# Mutating an antibody Fv against a Bacteroidota response regulator

The target is a response regulator from Bacteroidota, possibly a single domain of it: MQKHILIIDDNKDLLTMLTAMLKTRGYQVSVSETAEAILDRVKEVKPDLIMMDMLLSGADGRDVCRLIKGDEAIAAIPLLMLSAYPQAVDDCLAAGADGFVEKPFDMKVLLSKLSSLHG

The starting Fv, numbered sequentially along each chain: VH: EVKLLESGGGLVKPGGSLKLSCTASGIPLRNFIMSWVRQIPEKRLEWVASIKPDGETHYPDSVAGRFTISRDNVRNILYLQMSSLRSEDTALYYCARNPTLYYWGQGTLVTVSS VL: DIVMTQAAFSNPVTLGTSASISCRSTKSHLDEDDEPILYWYLQKPGQSPQLLIYQNSLRLSGVPNRFSSSGSGTDFTLRISRVEAEDVGVYYCAQKLRGPATFGGGTKLEIK

This is the structural model for those sequences.
Amino acid sequence: MQKHILIIDDNKDLLTMLTAMLKTRGYQVSVSETAEAILDRVKEVKPDLIMMDMLLSGADGRDVCRLIKGDEAIAAIPLLMLSAYPQAVDDCLAAGADGFVEKPFDMKVLLSKLSSLHG
Amino acid sequence: EVKLLESGGGLVKPGGSLKLSCTASGIPLRNFIMSWVRQIPEKRLEWVASIKPDGETHYPDSVAGRFTISRDNVRNILYLQMSSLRSEDTALYYCARNPTLYYWGQGTLVTVSS
Amino acid sequence: DIVMTQAAFSNPVTLGTSASISCRSTKSHLDEDDEPILYWYLQKPGQSPQLLIYQNSLRLSGVPNRFSSSGSGTDFTLRISRVEAEDVGVYYCAQKLRGPATFGGGTKLEIK
């Protein structure tokens, strides 16, 4: 079954690269450049997994994670946090993230983490 | 604050059954993959059951067919039903949040002995 | 499947010196294309395990920077510089690829 990933990151080049790589690996991919109305976006997309940058324009991804995990309709969707700040791993996990990946990342490590979250 | 508290351990004879409970606060169990992990004192940790938010369960061969993980989403309690118990099932049983096993309970001791 | 191997005991160390704890994984040919994601746990005497190192290298909050993890492929090492008395316990490596984590047998750190 093809898994659907929603990527939330304001870095357009990263979104383009990740989308291409993940589609090559058999994923369906949707993207959002902002956290605006993200709860509605998640409900519309109904992804199997969310990848979200911790630092978003206008929003802290840890707070967005808490909102997603507090919404009964979507809280169960696995959420992987991405961050250039490795010391934030504990804060991200405490916010309810199901995993964490440091940027820049090794693609094999990222793919293994995704498989771990949905498998 | 997240707390996981296991209970229901005790002494049981080989071939017997026991049901463990893990009461969770500060974390809605329905949102996360939850696991039972056991430990023979001063020996290795062994994963023995997991349950995904969608209800899908997984077990290693060592306990498959004998152990059943379940949860009550309303009461926020995780369960492990153990049957056909053997002496090698004697261990301290923890509940924990997967995938990282970030939160652990204190453990409840199961002793299988004549 | 993947087996995680650790020596049961480290060499006893003098307070203030360094310790190294090794973990080795096997790779199944069925899983050859995937890399294990490695975790380190510390179980202090009388306590439940606690996550120490996330995903090969990332320390959790409250974990001193004298703890570091290195390695790749099948060989991984947790290094503790300037060992303190509070570091006593059993260190477990664990990996997760698909399904639940697989643990090493644990390595007991002892102080001379």

All structures and binding effects here are computed predictions, not laboratory measurements.

## Heavy Y102F + light E35Q + light Y54V

Predicted binding is reduced. The mutations remove a hydroxyl from CDR-H3, a negative charge from CDR-L1 and an aromatic ring from the light framework. Neither this design nor its parent, the best design so far, docks reliably, so contacts cannot explain the loss.

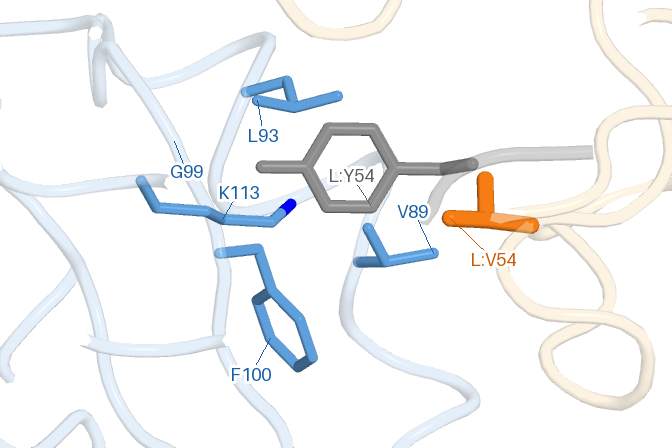
Light Y54V near target Val89, Leu93, Phe100 and Lys113, with the old side chain gray, the new one orange and the target's residues blue. The close-ups each come from a single predicted structure, whose polar contacts are dashed; only those that persist from model to model count as bonds in the text.

## Heavy Y102F + light E35Y + light Y54M

This combination also reduces predicted binding. Light position 35 now takes an aromatic ring and position 54 a flexible methionine, but the placement stays uncertain and no single mutation can be blamed.

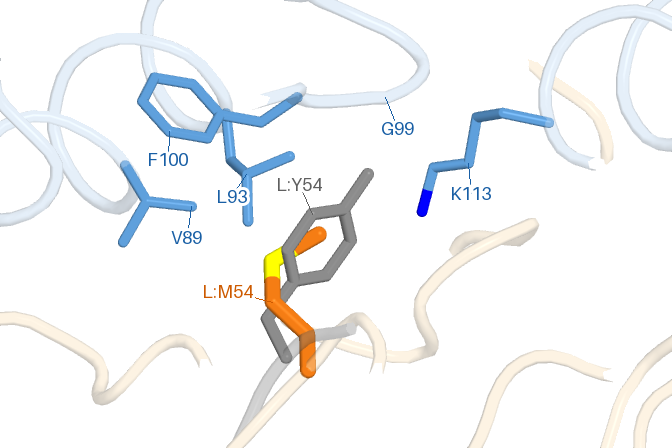
Light Y54M with target Val89, Leu93, Phe100 and Lys113.

## Light G99F

Predicted binding is reduced here too. Trading glycine for a bulky ring may restrict the shapes CDR-L3 can adopt, though there are no trustworthy contacts to support that idea.

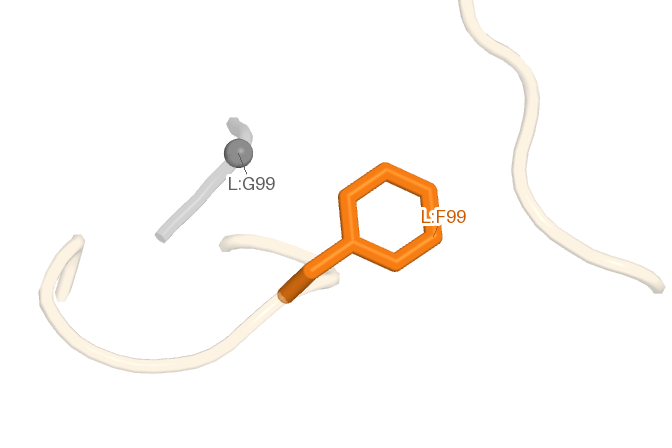
Light G99F, with the old binder laid onto the new pose and no target residue close enough to draw.

## Heavy I33V + light L58F + light K96L

Together these reduce predicted binding. CDR-H1 loses a methyl group, CDR-L2 gains a ring and CDR-L3 loses a positive charge. The Fv still finds no definite position, leaving the cause open.

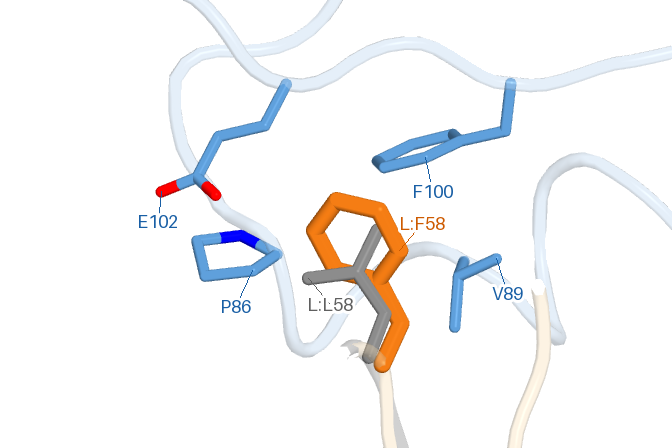
Light L58F beside target Pro86, Val89, Phe100 and Glu102.

## Heavy Y102M + light S61Y

The pair reduces predicted binding. It takes a tyrosine out of CDR-H3 and puts one into CDR-L2, and neither new residue has a dependable target partner.

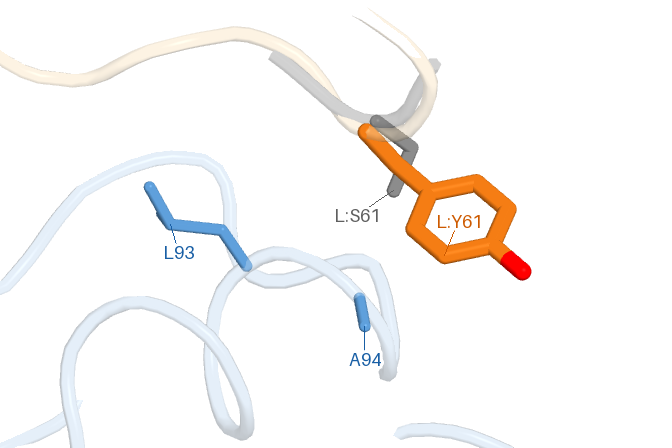
Light S61Y near target Leu93 and Ala94, with the old binder laid onto the new pose.

## Heavy P53V + heavy R97F + light G99T

Predicted binding is again reduced. Replacing a proline and a glycine alters the backbone preferences of CDR-H2 and CDR-L3, while CDR-H3 swaps a charge for a ring. The docking is too uncertain to separate these effects.

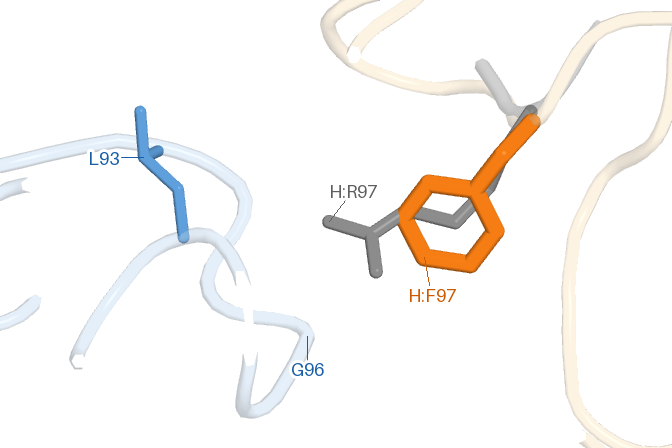
Heavy R97F near target Leu93 and Gly96, with the old binder laid onto the new pose.

## Heavy K52L

This mutation reduces predicted binding. A CDR-H2 lysine becomes hydrophobic, but the complex remains poorly defined and offers no explanation.

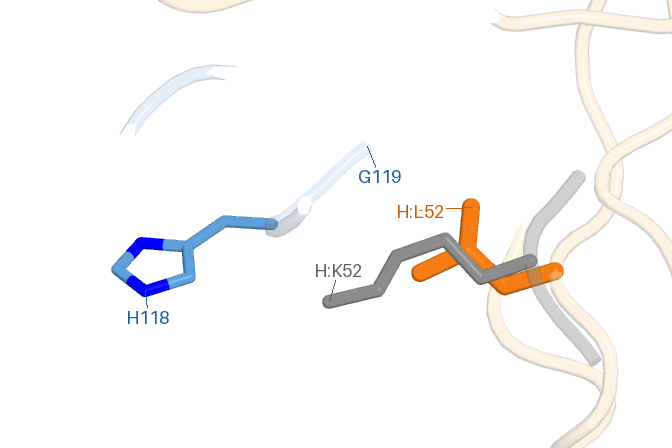
Heavy K52L with target His118 and Gly119.

## Light I37L

Predicted binding is greatly improved, and this design becomes the parent. The Fv now settles into a credible pose, with Leu37 of CDR-L1 resting against Ser112 and Lys113 on a target helix.

Leucine and isoleucine contain the same atoms, but leucine branches one carbon farther from the backbone. That shape may fit the helix surface better, or help the loop adopt a suitable conformation.

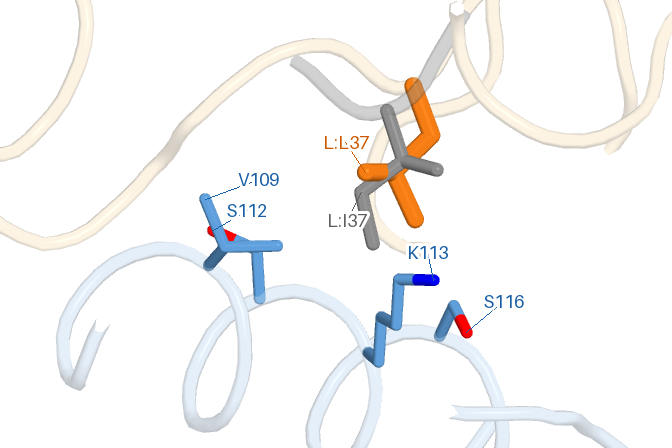
Light I37L against target Val109, Ser112, Lys113 and Ser116.

## Heavy R30E

Predicted binding is sharply reduced. In the parent, Arg30 of CDR-H1 only grazes target Glu72 and Ala76, yet with glutamate the pose becomes unreliable. Repulsion from Glu72 is a plausible cause, since charges act beyond direct contact. The parent keeps its arginine.

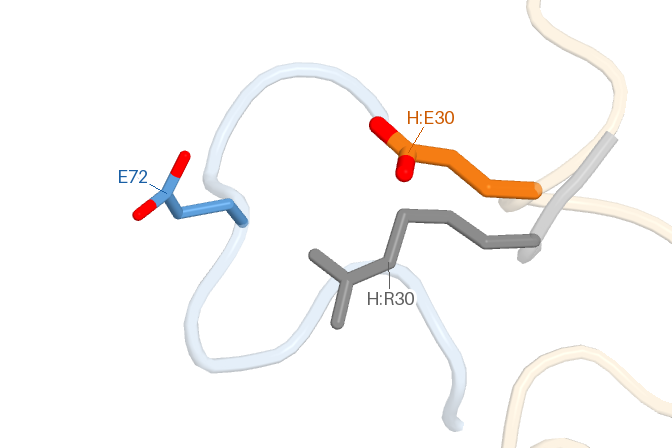
Heavy R30E next to target Glu72.

## Heavy P53W + light S61Y

These two greatly reduce predicted binding. In the parent, heavy Pro53 lies against target Ala76, while light Ser61 hydrogen-bonds to target Asp90 through both backbone and side chain. With large aromatics at both sites, the defined pose is lost. Either ring could be crowding a close contact.

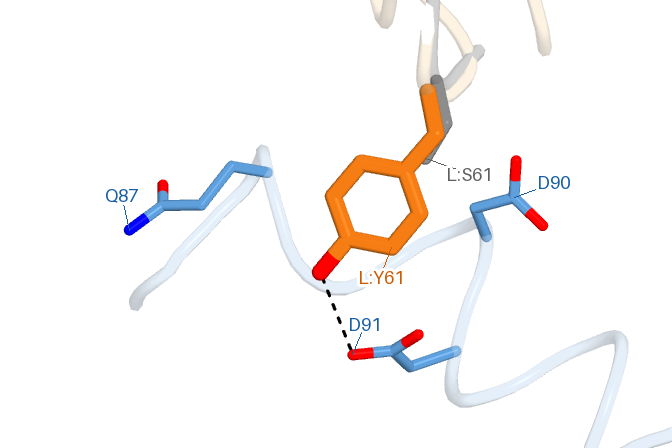
Light S61Y with target Gln87, Asp90 and Asp91.

## Light E32I

Predicted binding is essentially unchanged, and the parent stays. Glu32 of CDR-L1 merely brushes target Lys108, and isoleucine finds no lasting partner, suggesting that this side chain contributes little.

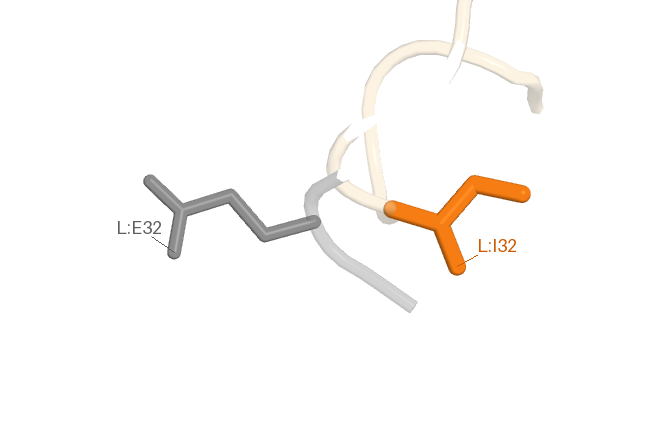
Light E32I, with no target residue close enough to draw.

## Light D33Y

Predicted binding is heavily reduced. Asp33 of CDR-L1 forms a salt bridge with target Arg25, which neutral tyrosine cannot replace, and the Fv no longer docks convincingly. The charge pair probably helps hold the loop in place, although the added bulk may also matter.

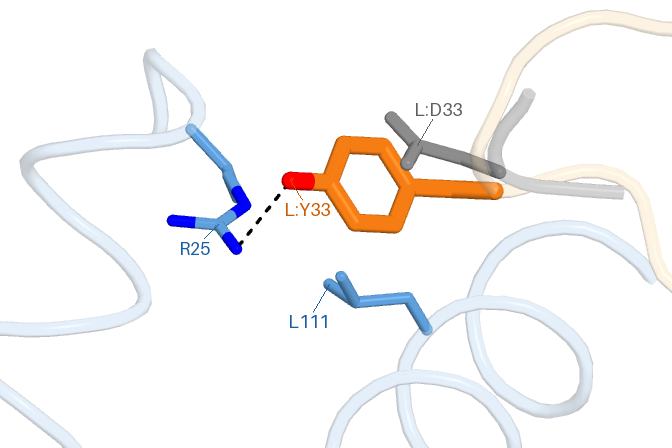
Light D33Y near target Arg25 and Leu111.

## Heavy P99R + light D33Y

Predicted binding is about unchanged, so neither mutation is kept. Light Tyr33 gives up the salt bridge to target Arg25 and only skims Lys108 and Ser112.

In CDR-H3, Pro99 had rested on target Asp98 and Leu117. Arginine keeps both contacts, reaches Pro78, forms a salt bridge with Asp98 and hydrogen-bonds to the Leu117 backbone. Heavy Arg97 also gains bonds to target Gly96 and Asp98, and heavy Arg30 moves closer to Glu72, while heavy Tyr102 loses contact with Asp90. Since D33Y alone is so costly, P99R appears to compensate for it.

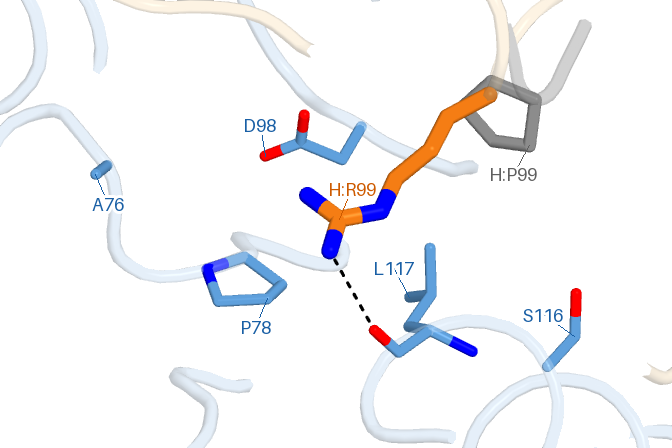
Heavy P99R among target Ala76, Pro78, Asp98, Ser116 and Leu117.

## Heavy P99R + light D34E

Predicted binding is improved, and both mutations carry forward. Heavy Arg99 makes the same contacts with target Pro78, Asp98 and Leu117, this time with light Asp33 retained. Light Glu34, one carbon longer than aspartate, lightly touches target Lys108 and Ser115 as well as Ser112.

Elsewhere, heavy Thr100 meets target Asp98 and the light Glu32 backbone bonds to Lys108, while heavy Tyr102 again leaves Asp90. The arginine looks the likelier contributor, but D34E is not tested alone.

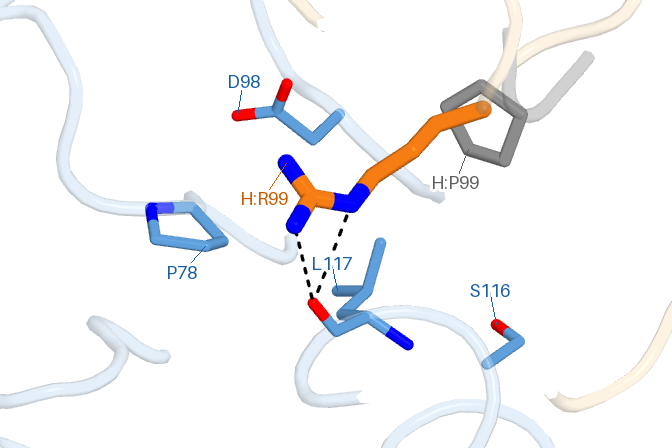
Heavy P99R with target Pro78, Asp98, Ser116 and Leu117.

## Heavy T100S + light E35V + light L97N

The three together improve predicted binding and form the new parent. Light Glu35 had lain against target Lys108 but also close to the like-charged Asp106. Valine removes that charge, nestles against target Val109 and preserves the backbone hydrogen bond to Ser112.

The other two mutations loosen contacts. Heavy Ser100 keeps target Leu93 but drops Asp98, and light Asn97 in CDR-L3 only brushes Ser112 and Ser116, where leucine had pressed on Ser112. Relief of repulsion may explain the gain, though the individual effects are unresolved.

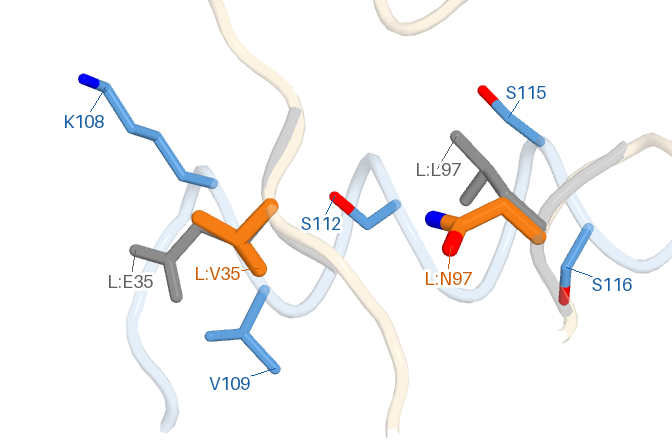
Light E35V + light L97N along target Lys108, Val109, Ser112, Ser115 and Ser116.

## Heavy S100T + light L37I

Restoring these two starting residues reduces predicted binding, and the parent stands. Heavy Thr100 regains target Asp98, while light Ile37 sits against Val109 and Ser112 and loses leucine's contact with Lys113.

New hydrogen bonds run from light Tyr39 and Tyr54 to target Lys113, and from light Gln55 to the target Phe100 backbone, so extra bonds do not guarantee a better prediction. The result fits the earlier preference for leucine, although threonine may share responsibility.

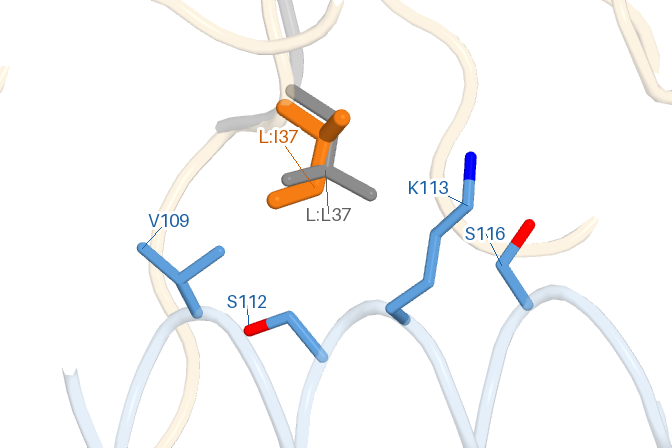
Light L37I against target Val109, Ser112, Lys113 and Ser116.

## Heavy P53A

Predicted binding is effectively unchanged, and the parent keeps proline. Alanine makes only a glancing contact with target Ala76, while heavy Arg97 gains a hydrogen bond to the target Gly96 backbone. The proline ring seems dispensable.

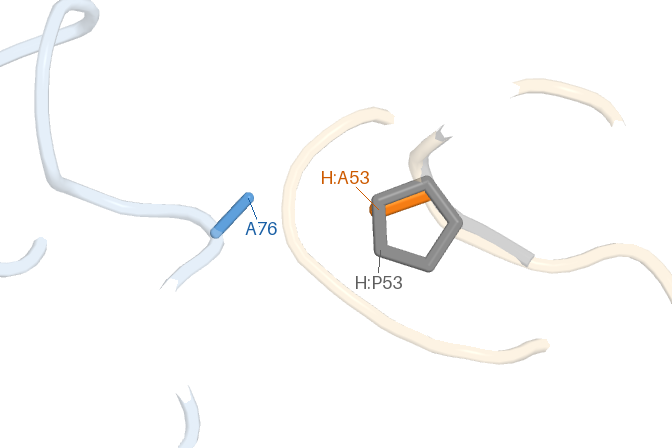
Heavy P53A beside target Ala76.

## What this target wants from a binder

The best design carries heavy P99R + heavy T100S + light D34E + light E35V + light L37I's reverse, I37L, + light L97N. Its predicted binding is greatly improved over the start, and its modelled interface is moderately confident.

The final sequence: VH: EVKLLESGGGLVKPGGSLKLSCTASGIPLRNFIMSWVRQIPEKRLEWVASIKPDGETHYPDSVAGRFTISRDNVRNILYLQMSSLRSEDTALYYCARNRSLYYWGQGTLVTVSS VL: DIVMTQAAFSNPVTLGTSASISCRSTKSHLDEDEVPLLYWYLQKPGQSPQLLIYQNSLRLSGVPNRFSSSGSGTDFTLRISRVEAEDVGVYYCAQKNRGPATFGGGTKLEIK

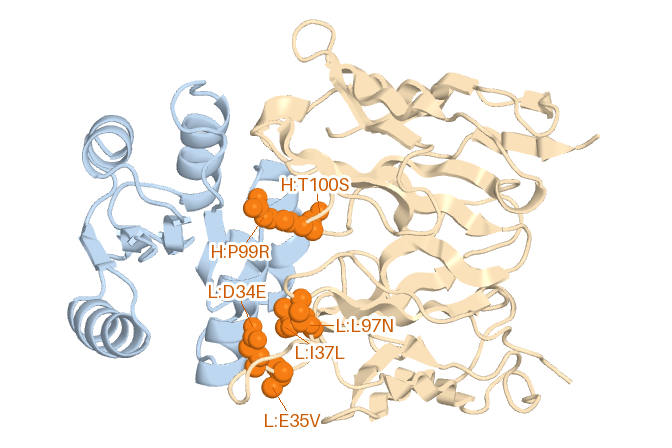
The final complex, with the target pale blue, the binder pale orange and side chains that differ from the start as orange spheres.

Along the target helix bearing Val109, Ser112 and Lys113, the predictions favor leucine at light 37, the clearest single gain. Valine at light 35 and glutamate at light 34, which now hydrogen-bonds to target Ser115, also suit this surface, though both arrived with other mutations. Light 33 is best left as aspartate, facing target Arg25.

On the heavy chain, the predictions favor arginine at 99, long enough to lie along target Pro78 and Leu117 while pairing with Asp98. Heavy Arg97, Ser100 and Tyr102 gather around target Leu93. Light Tyr54 and Leu58 cover the hydrophobic patch at target Phe100, and light Ser61 bonds to Asp90, although none of these supporting positions is tested alone.

The predictions disfavor glutamate at heavy 30 near target Glu72, tyrosine at light 33, and large aromatics at heavy 53 and light 61 together. Isoleucine at light 32 and alanine at heavy 53 are tolerated but bring no predicted gain.